Shaping a minibinder against a DUF86 protein

The target was a DUF86 domain-containing protein from Phenylobacterium sp. Its site ran from Pro67 to His97, across two helical stretches and the loop between them.

Target sequence: MTERDRSLLEDMRAFARDAVEFLGERDAADLLADKRTQYAVIRAVELVGEAASKVSADTRTSAPDLPWREAIGTRNILIHAYHELDLRLVVATVREHLPPLILRLNALLGDEPT

The starting design was a helical minibinder of 71 residues: SKKEKIEELLKKLVEEEGESNEKAKIAYESFKKYGSENENLEAYYLWALKDIEKNATEEGKKLVEEIIKLL

Predicted starting complex, target first:
Amino acid sequence: MTERDRSLLEDMRAFARDAVEFLGERDAADLLADKRTQYAVIRAVELVGEAASKVSADTRTSAPDLPWREAIGTRNILIHAYHELDLRLVVATVREHLPPLILRLNALLGDEPT
Amino acid sequence: SKKEKIEELLKKLVEEEGESNEKAKIAYESFKKYGSENENLEAYYLWALKDIEKNATEEGKKLVEEIIKLL
Repeated sequence: MTERDRSLLEDMRAFARDAVEFLGERDAADLLADKRTQYAVIRAVELVGEAASKVSADTRTSAPDLPWREAIGTRNILIHAYHELDLRLVVATVREHLPPLILRLNALLGDEPT
Repeated sequence: SKKEKIEELLKKLVEEEGESNEKAKIAYESFKKYGSENENLEAYYLWALKDIEKNATEEGKKLVEEIIKLL
């Protein structure tokens, strides 16, 4: 694994942690009412995808159990903030998919010398 | 169009899954509203589709896989 790929994996983890932290216990209705938090969560999710898109194919192939296609897809997230329906999908992504991603990234990064 | 085919398949998925798969309903209604306006929205649904498939019937899983092939 290259230093560049390691740095990108660390970025993915940091942005995923940010999204989880920023969301907190909020549901979609709470997020709809708080645009500052909403935009921060959305941007953090987008940044996970941005970092994932830059990781080399060799590194992605070596970690096939990570949700690469799904994570990369988030870099193009577009949200119409006035509808709670779309925010339910964002909340589900952050709450259900980012914590397992963080755990897998911890294992992948923790096995490498710093 | 690809967007029209995806919307049609999502509608079939909601009809197959009924009330037991709320995420399918949410994905369909969101895609119907925004799918024609946002070229990148399809990639966003990949995680939602994974969740829908997890709880889907055998026919629902086939429909989800069909949608994923179009993305």

Every structure and every shift in binding described here was computed, and none was measured. Each variant was compared with the baseline, the best design up to that point. Changed residues always belong to the binder, and the partners they touch belong to the target.

The first variant was Ala43Gly + Tyr44Leu + Ile68Lys + Leu71Phe. In the binder's third helix, Ala43 had grazed Gly73, while Tyr44 lay against Ile77, Leu89 and Val90 and hydrogen-bonded to Val90's backbone. Ile68 and Leu71 had brushed Arg69. The set was predicted to be very helpful and became the baseline. The pose shifted: Gly43 made a backbone-to-backbone hydrogen bond with Gly73, Leu44 kept the hydrophobic partners, Lys68 gained a backbone hydrogen bond with Arg69, and Phe71 stayed marginal. Smaller side chains may have let the helix settle closer, though no single change could be credited.

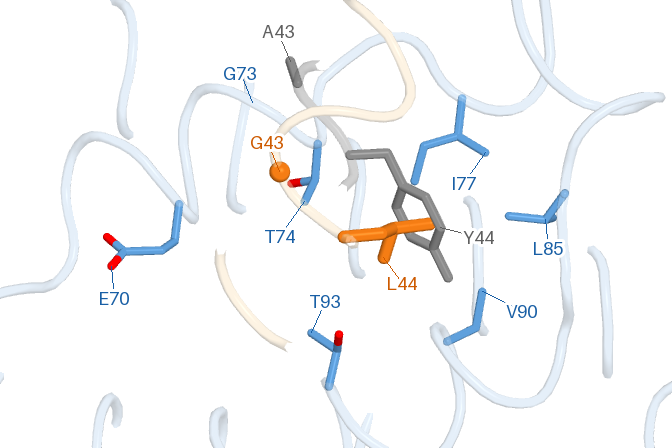
Tyr44Leu and Ala43Gly near Gly73, Ile77 and Val90, with old side chains gray, new ones orange and target residues blue. The close-ups each come from a single predicted structure, whose polar contacts are dashed; the discussion ignores those that don't recur across predictions.

Next came Glu29Lys + Gly43Met + Asp51Asn. Glu29 had formed a salt bridge with Arg88, Gly43 had met Gly73, and Asp51 had rested against Glu96 and His97. The prediction was that this would be very harmful. No reliable pose emerged. Lysine facing arginine, or methionine crowding the close backbone approach, could each have been responsible.

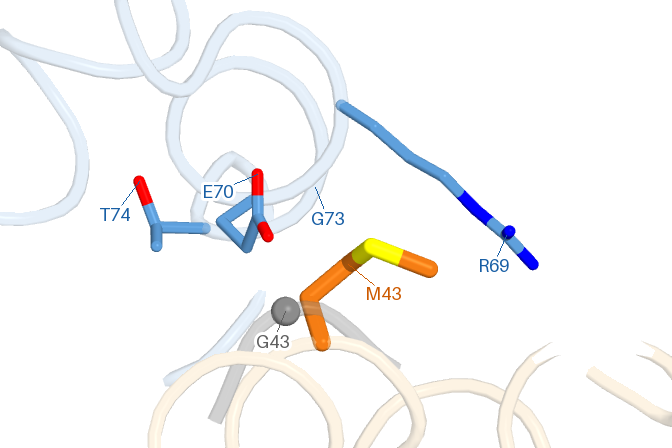
Gly43Met beside the target's Glu70, Gly73 and Thr74.

In Ser30Val + Asn38Asp + Phe71Trp, the old Ser30 had hydrogen-bonded to Asp86, Asn38 to Glu84 and the His80 backbone, and Phe71 had skimmed Arg69. This too was predicted to be very harmful. Val30 touched Leu85 and Leu89 but could not hydrogen-bond to Asp86, Asp38 bonded only to His80, and Trp71 added little. Losing hydrogen-bond donors beside an acidic loop was a plausible cost.

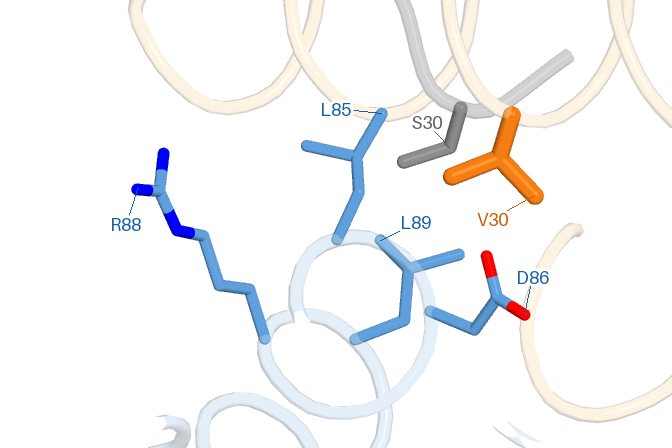
Ser30Val near the target's Leu85, Asp86 and Leu89.

Leu41Phe + Leu44Val + Lys54Leu followed. Leu41 had lain against Ala81, Glu84 and Leu85, Leu44 against Ile77, Leu89 and Val90, and Lys54 just within reach of Glu96 and His97. The combination was predicted to be harmful. Phe41 spread toward Ile77 and His80, Leu54 found no lasting partner, and Val44 retained only Leu89. Valine was probably too short to span the hydrophobic patch.

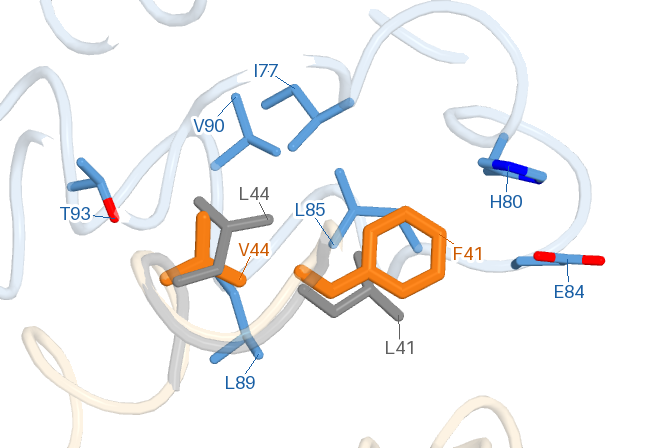
Leu41Phe and Leu44Val among the target's Ile77, His80, Leu85, Leu89 and Val90.

Tyr34Phe removed just the hydroxyl from a second-helix ring that rested on Glu84 and Asp86. That was predicted to be harmful. The ring kept both partners, but the binder's Asn38 and Leu41 lost hold of Glu84. The hydroxyl may have suited these polar surroundings, although it had shown no hydrogen bond to the target in the baseline.

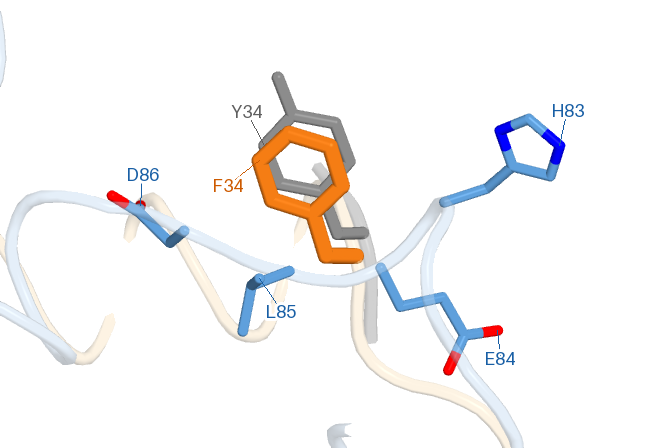
Tyr34Phe beside the target's Glu84 and Asp86.

Ser36Asp altered a loop serine that had hydrogen-bonded to Glu84. It was predicted to be harmful. Asp36 sat against Glu84, so a favorable bond had apparently been traded for repulsion between negative charges.

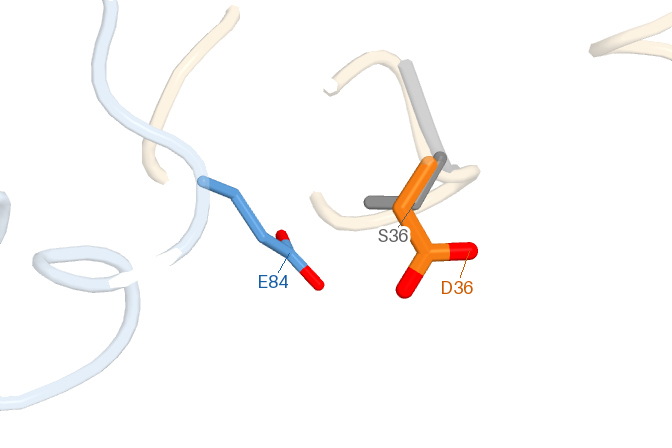
Ser36Asp next to the target's Glu84.

Then came Lys23Arg + Ser36His + Asn38Asp + Leu44Met. Lys23 had formed a salt bridge with Glu96, Ser36 and Asn38 had bonded to Glu84, and Leu44 had covered the hydrophobic patch. The predicted effect was harmful. Arg23 preserved the bridge, but His36 made no lasting contact, Asp38 held only His80, and Met44 exchanged Ile77 for Thr93. Giving up the bonds to Glu84 may have contributed.

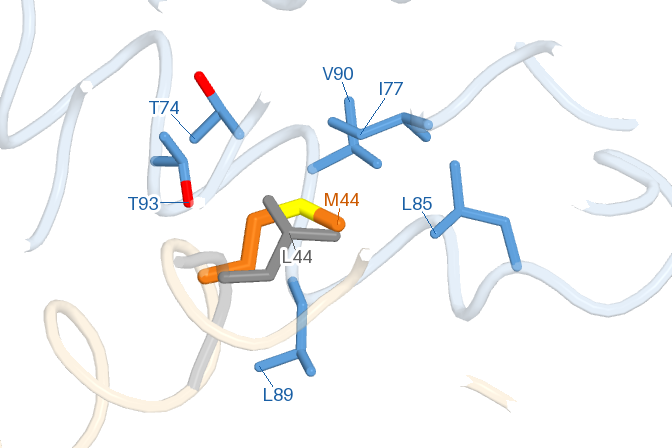
Leu44Met among the target's Ile77, Leu89, Val90 and Thr93.

Ala27Leu + Asn40Asp + Lys68Val changed an alanine with no regular partner, an asparagine against Asn76 and His80, and the lysine bonded to Arg69. This was predicted to be harmless, about level with the baseline, and was not kept. Leu27 reached Leu89 and Asp40 hydrogen-bonded to His80, while Val68 lost the bond to Arg69. Gains and losses may have canceled.

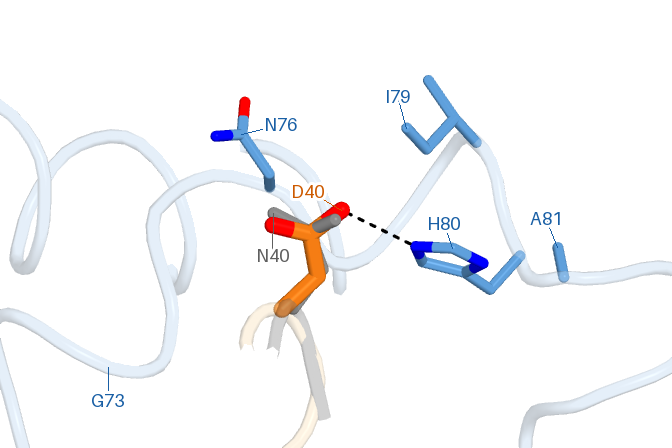
Asn40Asp near the target's Asn76 and His80.

Ser30Asn + Leu44Asn + Trp47Tyr + Asp51Ser came next. Ser30 had bonded to Asp86, Leu44 had covered its patch, and Asp51 had faced Glu96. Trp47 had lain among Pro67, Glu70, Ala71, Thr93 and His97. The variant was predicted to be very harmful. In a shifted pose, Asn30 kept Asp86 and Ser51 bonded to Glu96 and His97, but Tyr47 lost Pro67 and Asn44 left the patch for the Leu78 backbone. Weaker hydrophobic packing was the likely cost.

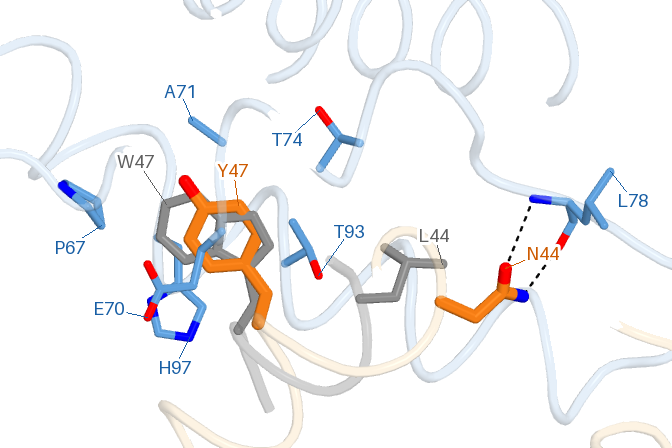
Trp47Tyr and Leu44Asn with the target's Pro67, Glu70, Leu78 and His97.

In Ile26Gln + Leu41Trp + Leu44Lys + Tyr45Trp, the old residues had rested on Arg88, the loop around Leu85, the hydrophobic patch and Leu89, respectively. These changes were predicted to be very harmful. The complex could not be placed with confidence. A charge on the hydrophobic patch, flanked by bulky tryptophans, was probably hard to accommodate.

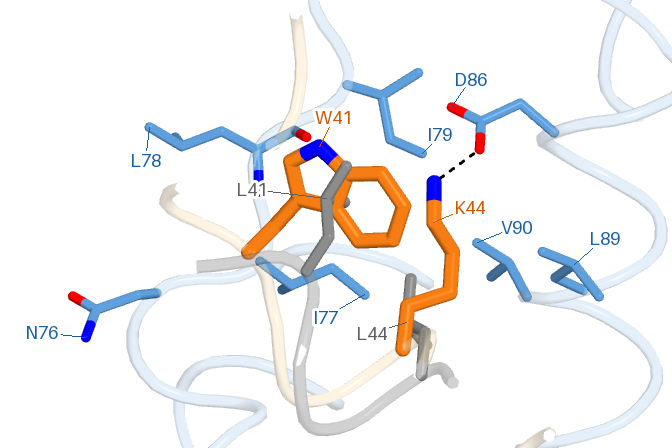
Leu44Lys and Leu41Trp near the target's Ile77, Leu89 and Val90.

Ser30Tyr + Asn38Arg + Asn40Met + Asp51Tyr replaced compact polar residues that had touched Asp86, Glu84, Asn76 and His97, respectively. Again the prediction was very harmful, with no dependable pose. Every replacement was larger, so crowding was a reasonable suspicion.

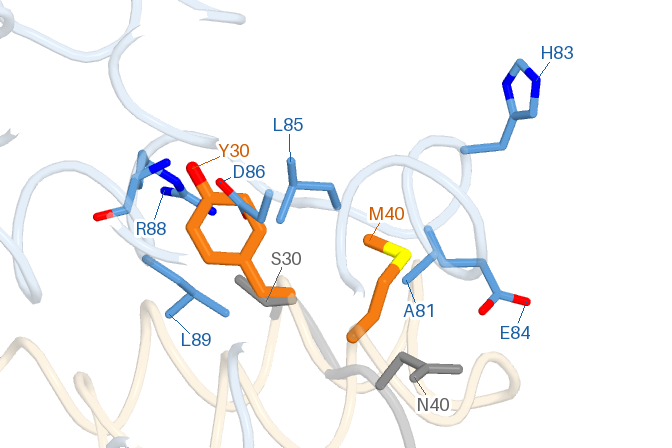
Ser30Tyr and Asn40Met near the target's His83, Asp86 and Leu89, with the variant laid onto the earlier design's pose.

Glu42Asp shortened a third-helix side chain that had formed a salt bridge with Arg69. It was predicted to be helpful and became the new baseline. Asp42 gave up the bridge and only grazed Gly73, while the binder's Lys50 gained a salt bridge with Glu70. That exchange may have suited the helix better, but the contacts did not settle why.

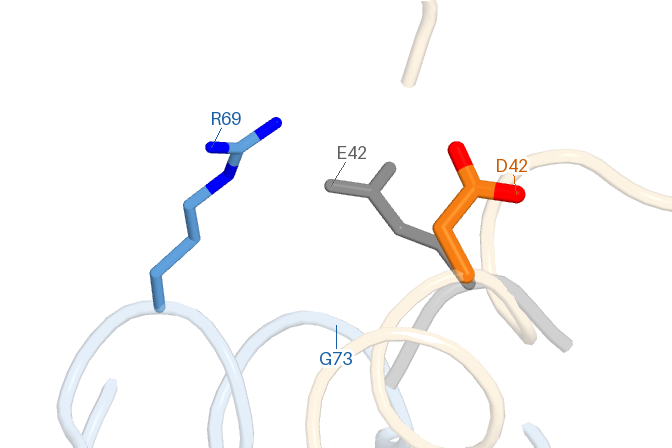
Glu42Asp with the target's Arg69 and Gly73.

Asn40Asp was then tried alone, where the asparagine now rested on Asn76. It was predicted to be very harmful. Asp40 made a backbone hydrogen bond with Asn76 but none with His80. The binder's Asp42 paired with Arg69, and its Gly43 and Lys68 lost their backbone bonds, suggesting that the third helix sat less well.

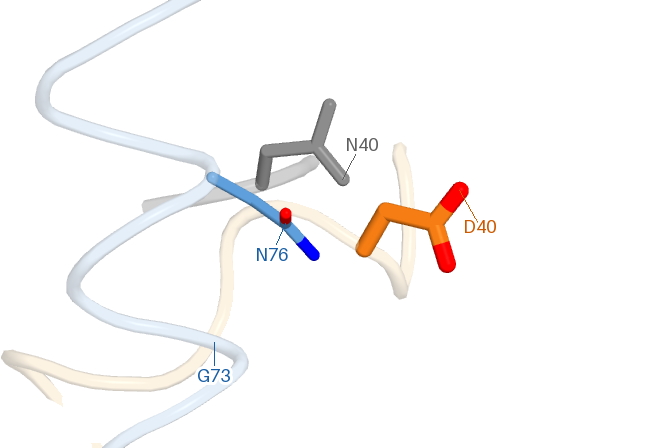
Asn40Asp beside the target's Gly73 and Asn76.

Lys23Met + Glu37Asp + Asn40Asp involved the lysine paired with Glu96, a loop glutamate with no regular partner, and the asparagine on Asn76. Together they were predicted to be harmful. Met23 only brushed Leu89 and Ala92, Asp37 stayed unengaged, and Asp40 scarcely reached Asn76. A salt bridge seemed to have been surrendered for little return.

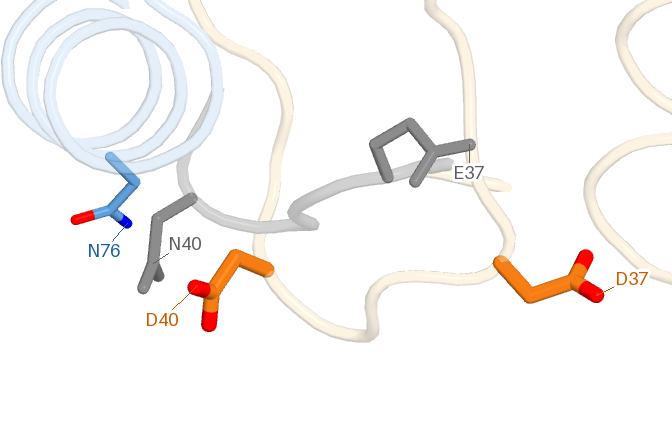
Asn40Asp and Glu37Asp with the target's Asn76, the old binder laid onto the new pose.

Glu19Ser changed a loop residue that had no consistent contact with the target. It was predicted to be very harmful. Ser19 had none either, so local contacts did not explain the result. Farther away, the binder's Gly43 and Lys68 again lost their backbone bonds, hinting at an indirect effect.

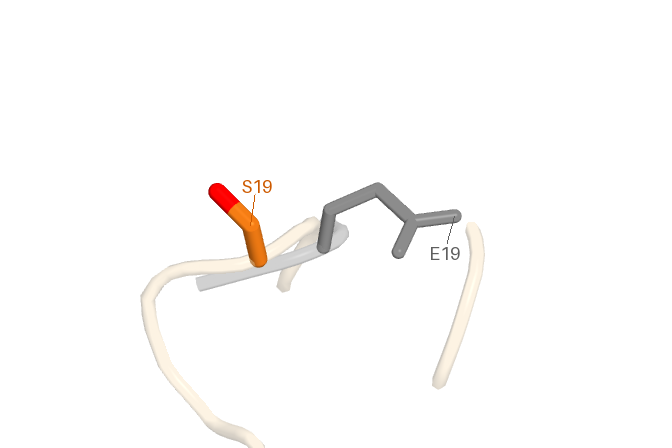
Glu19Ser, with no target residue close enough to be drawn.

With Lys23Glu + Tyr34Arg + Gly43Ala + Tyr45Met, the contacts at stake were with Glu96, with Glu84 and Asp86, with Gly73, and with Leu89, in that order. The set was predicted to be very harmful. Glu23 lost its partner, Arg34 and Met45 made only glancing contact, and Ala43 pressed against Glu70 and Gly73 without the backbone bond. Even a methyl group may have held the helices apart, though the other losses could have mattered as much.

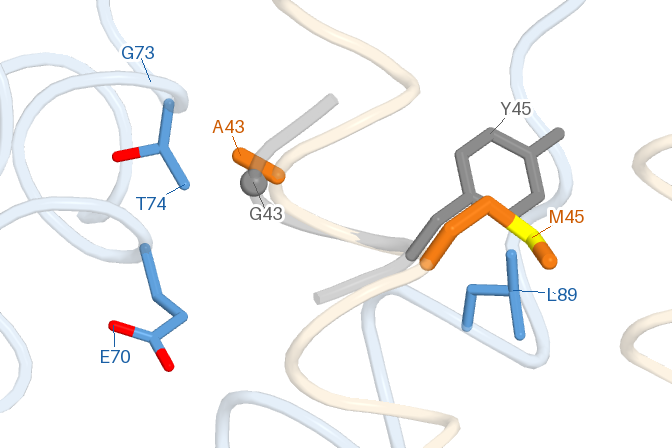
Gly43Ala and Tyr45Met near the target's Glu70, Gly73 and Leu89.

Lys23Met + Asn40Asp + Asp51Ser changed the lysine paired with Glu96, the asparagine on Asn76, and an aspartate that bonded to His97 but lay close to Glu96. This was predicted to be helpful and became the baseline. Met23 settled against Ala92, Asp40 hydrogen-bonded to His80, and Ser51 bonded to both Glu96 and His97. The first two changes had fared worse alongside Glu37Asp, which pointed toward Ser51 and relief of charge repulsion, although that change was never tested alone.

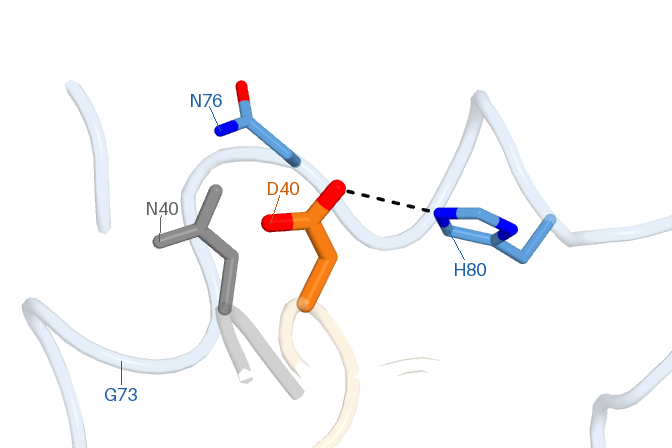
Asn40Asp near the target's Gly73, Asn76 and His80.

That design was the best overall, with a confidently modelled interface and far better predicted binding than the start. It carried Lys23Met + Asn40Asp + Glu42Asp + Ala43Gly + Tyr44Leu + Asp51Ser + Ile68Lys + Leu71Phe.

Final sequence: SKKEKIEELLKKLVEEEGESNEMAKIAYESFKKYGSENEDLDGLYLWALKSIEKNATEEGKKLVEEIKKLF

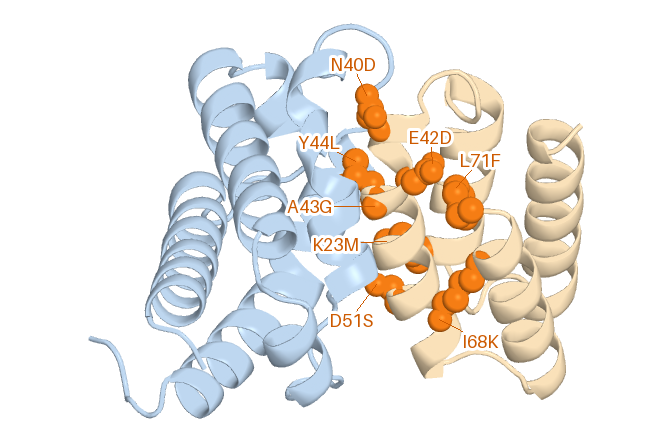
The whole final complex, with the target pale blue, the binder pale orange and side chains that differ from the start as orange spheres.

The predictions favored a binder whose third helix lay close to the target: glycine at 43 against Gly73, leucine at 44 across Ile77, Leu89 and Val90, and tryptophan at 47 between Pro67 and His97. Around that core they favored the binder's Glu29 opposite Arg88, its Tyr34 against the acidic loop, and compact hydrogen-bond donors at 30, 36 and 38 for Asp86 and Glu84. Aspartate was preferred to glutamate at 42, and serine at 51 suited Glu96 and His97 in the final combination. Aspartate at 40 appeared acceptable only when it reached His80.

The predictions argued against an acid at 36 beside Glu84, a side chain at 43, a polar or shortened residue at 44, and added bulk at several closely fitting positions at once. Much of that evidence came from grouped changes, and the result at the binder's Glu19 warned against assuming that a residue outside the interface was free to change.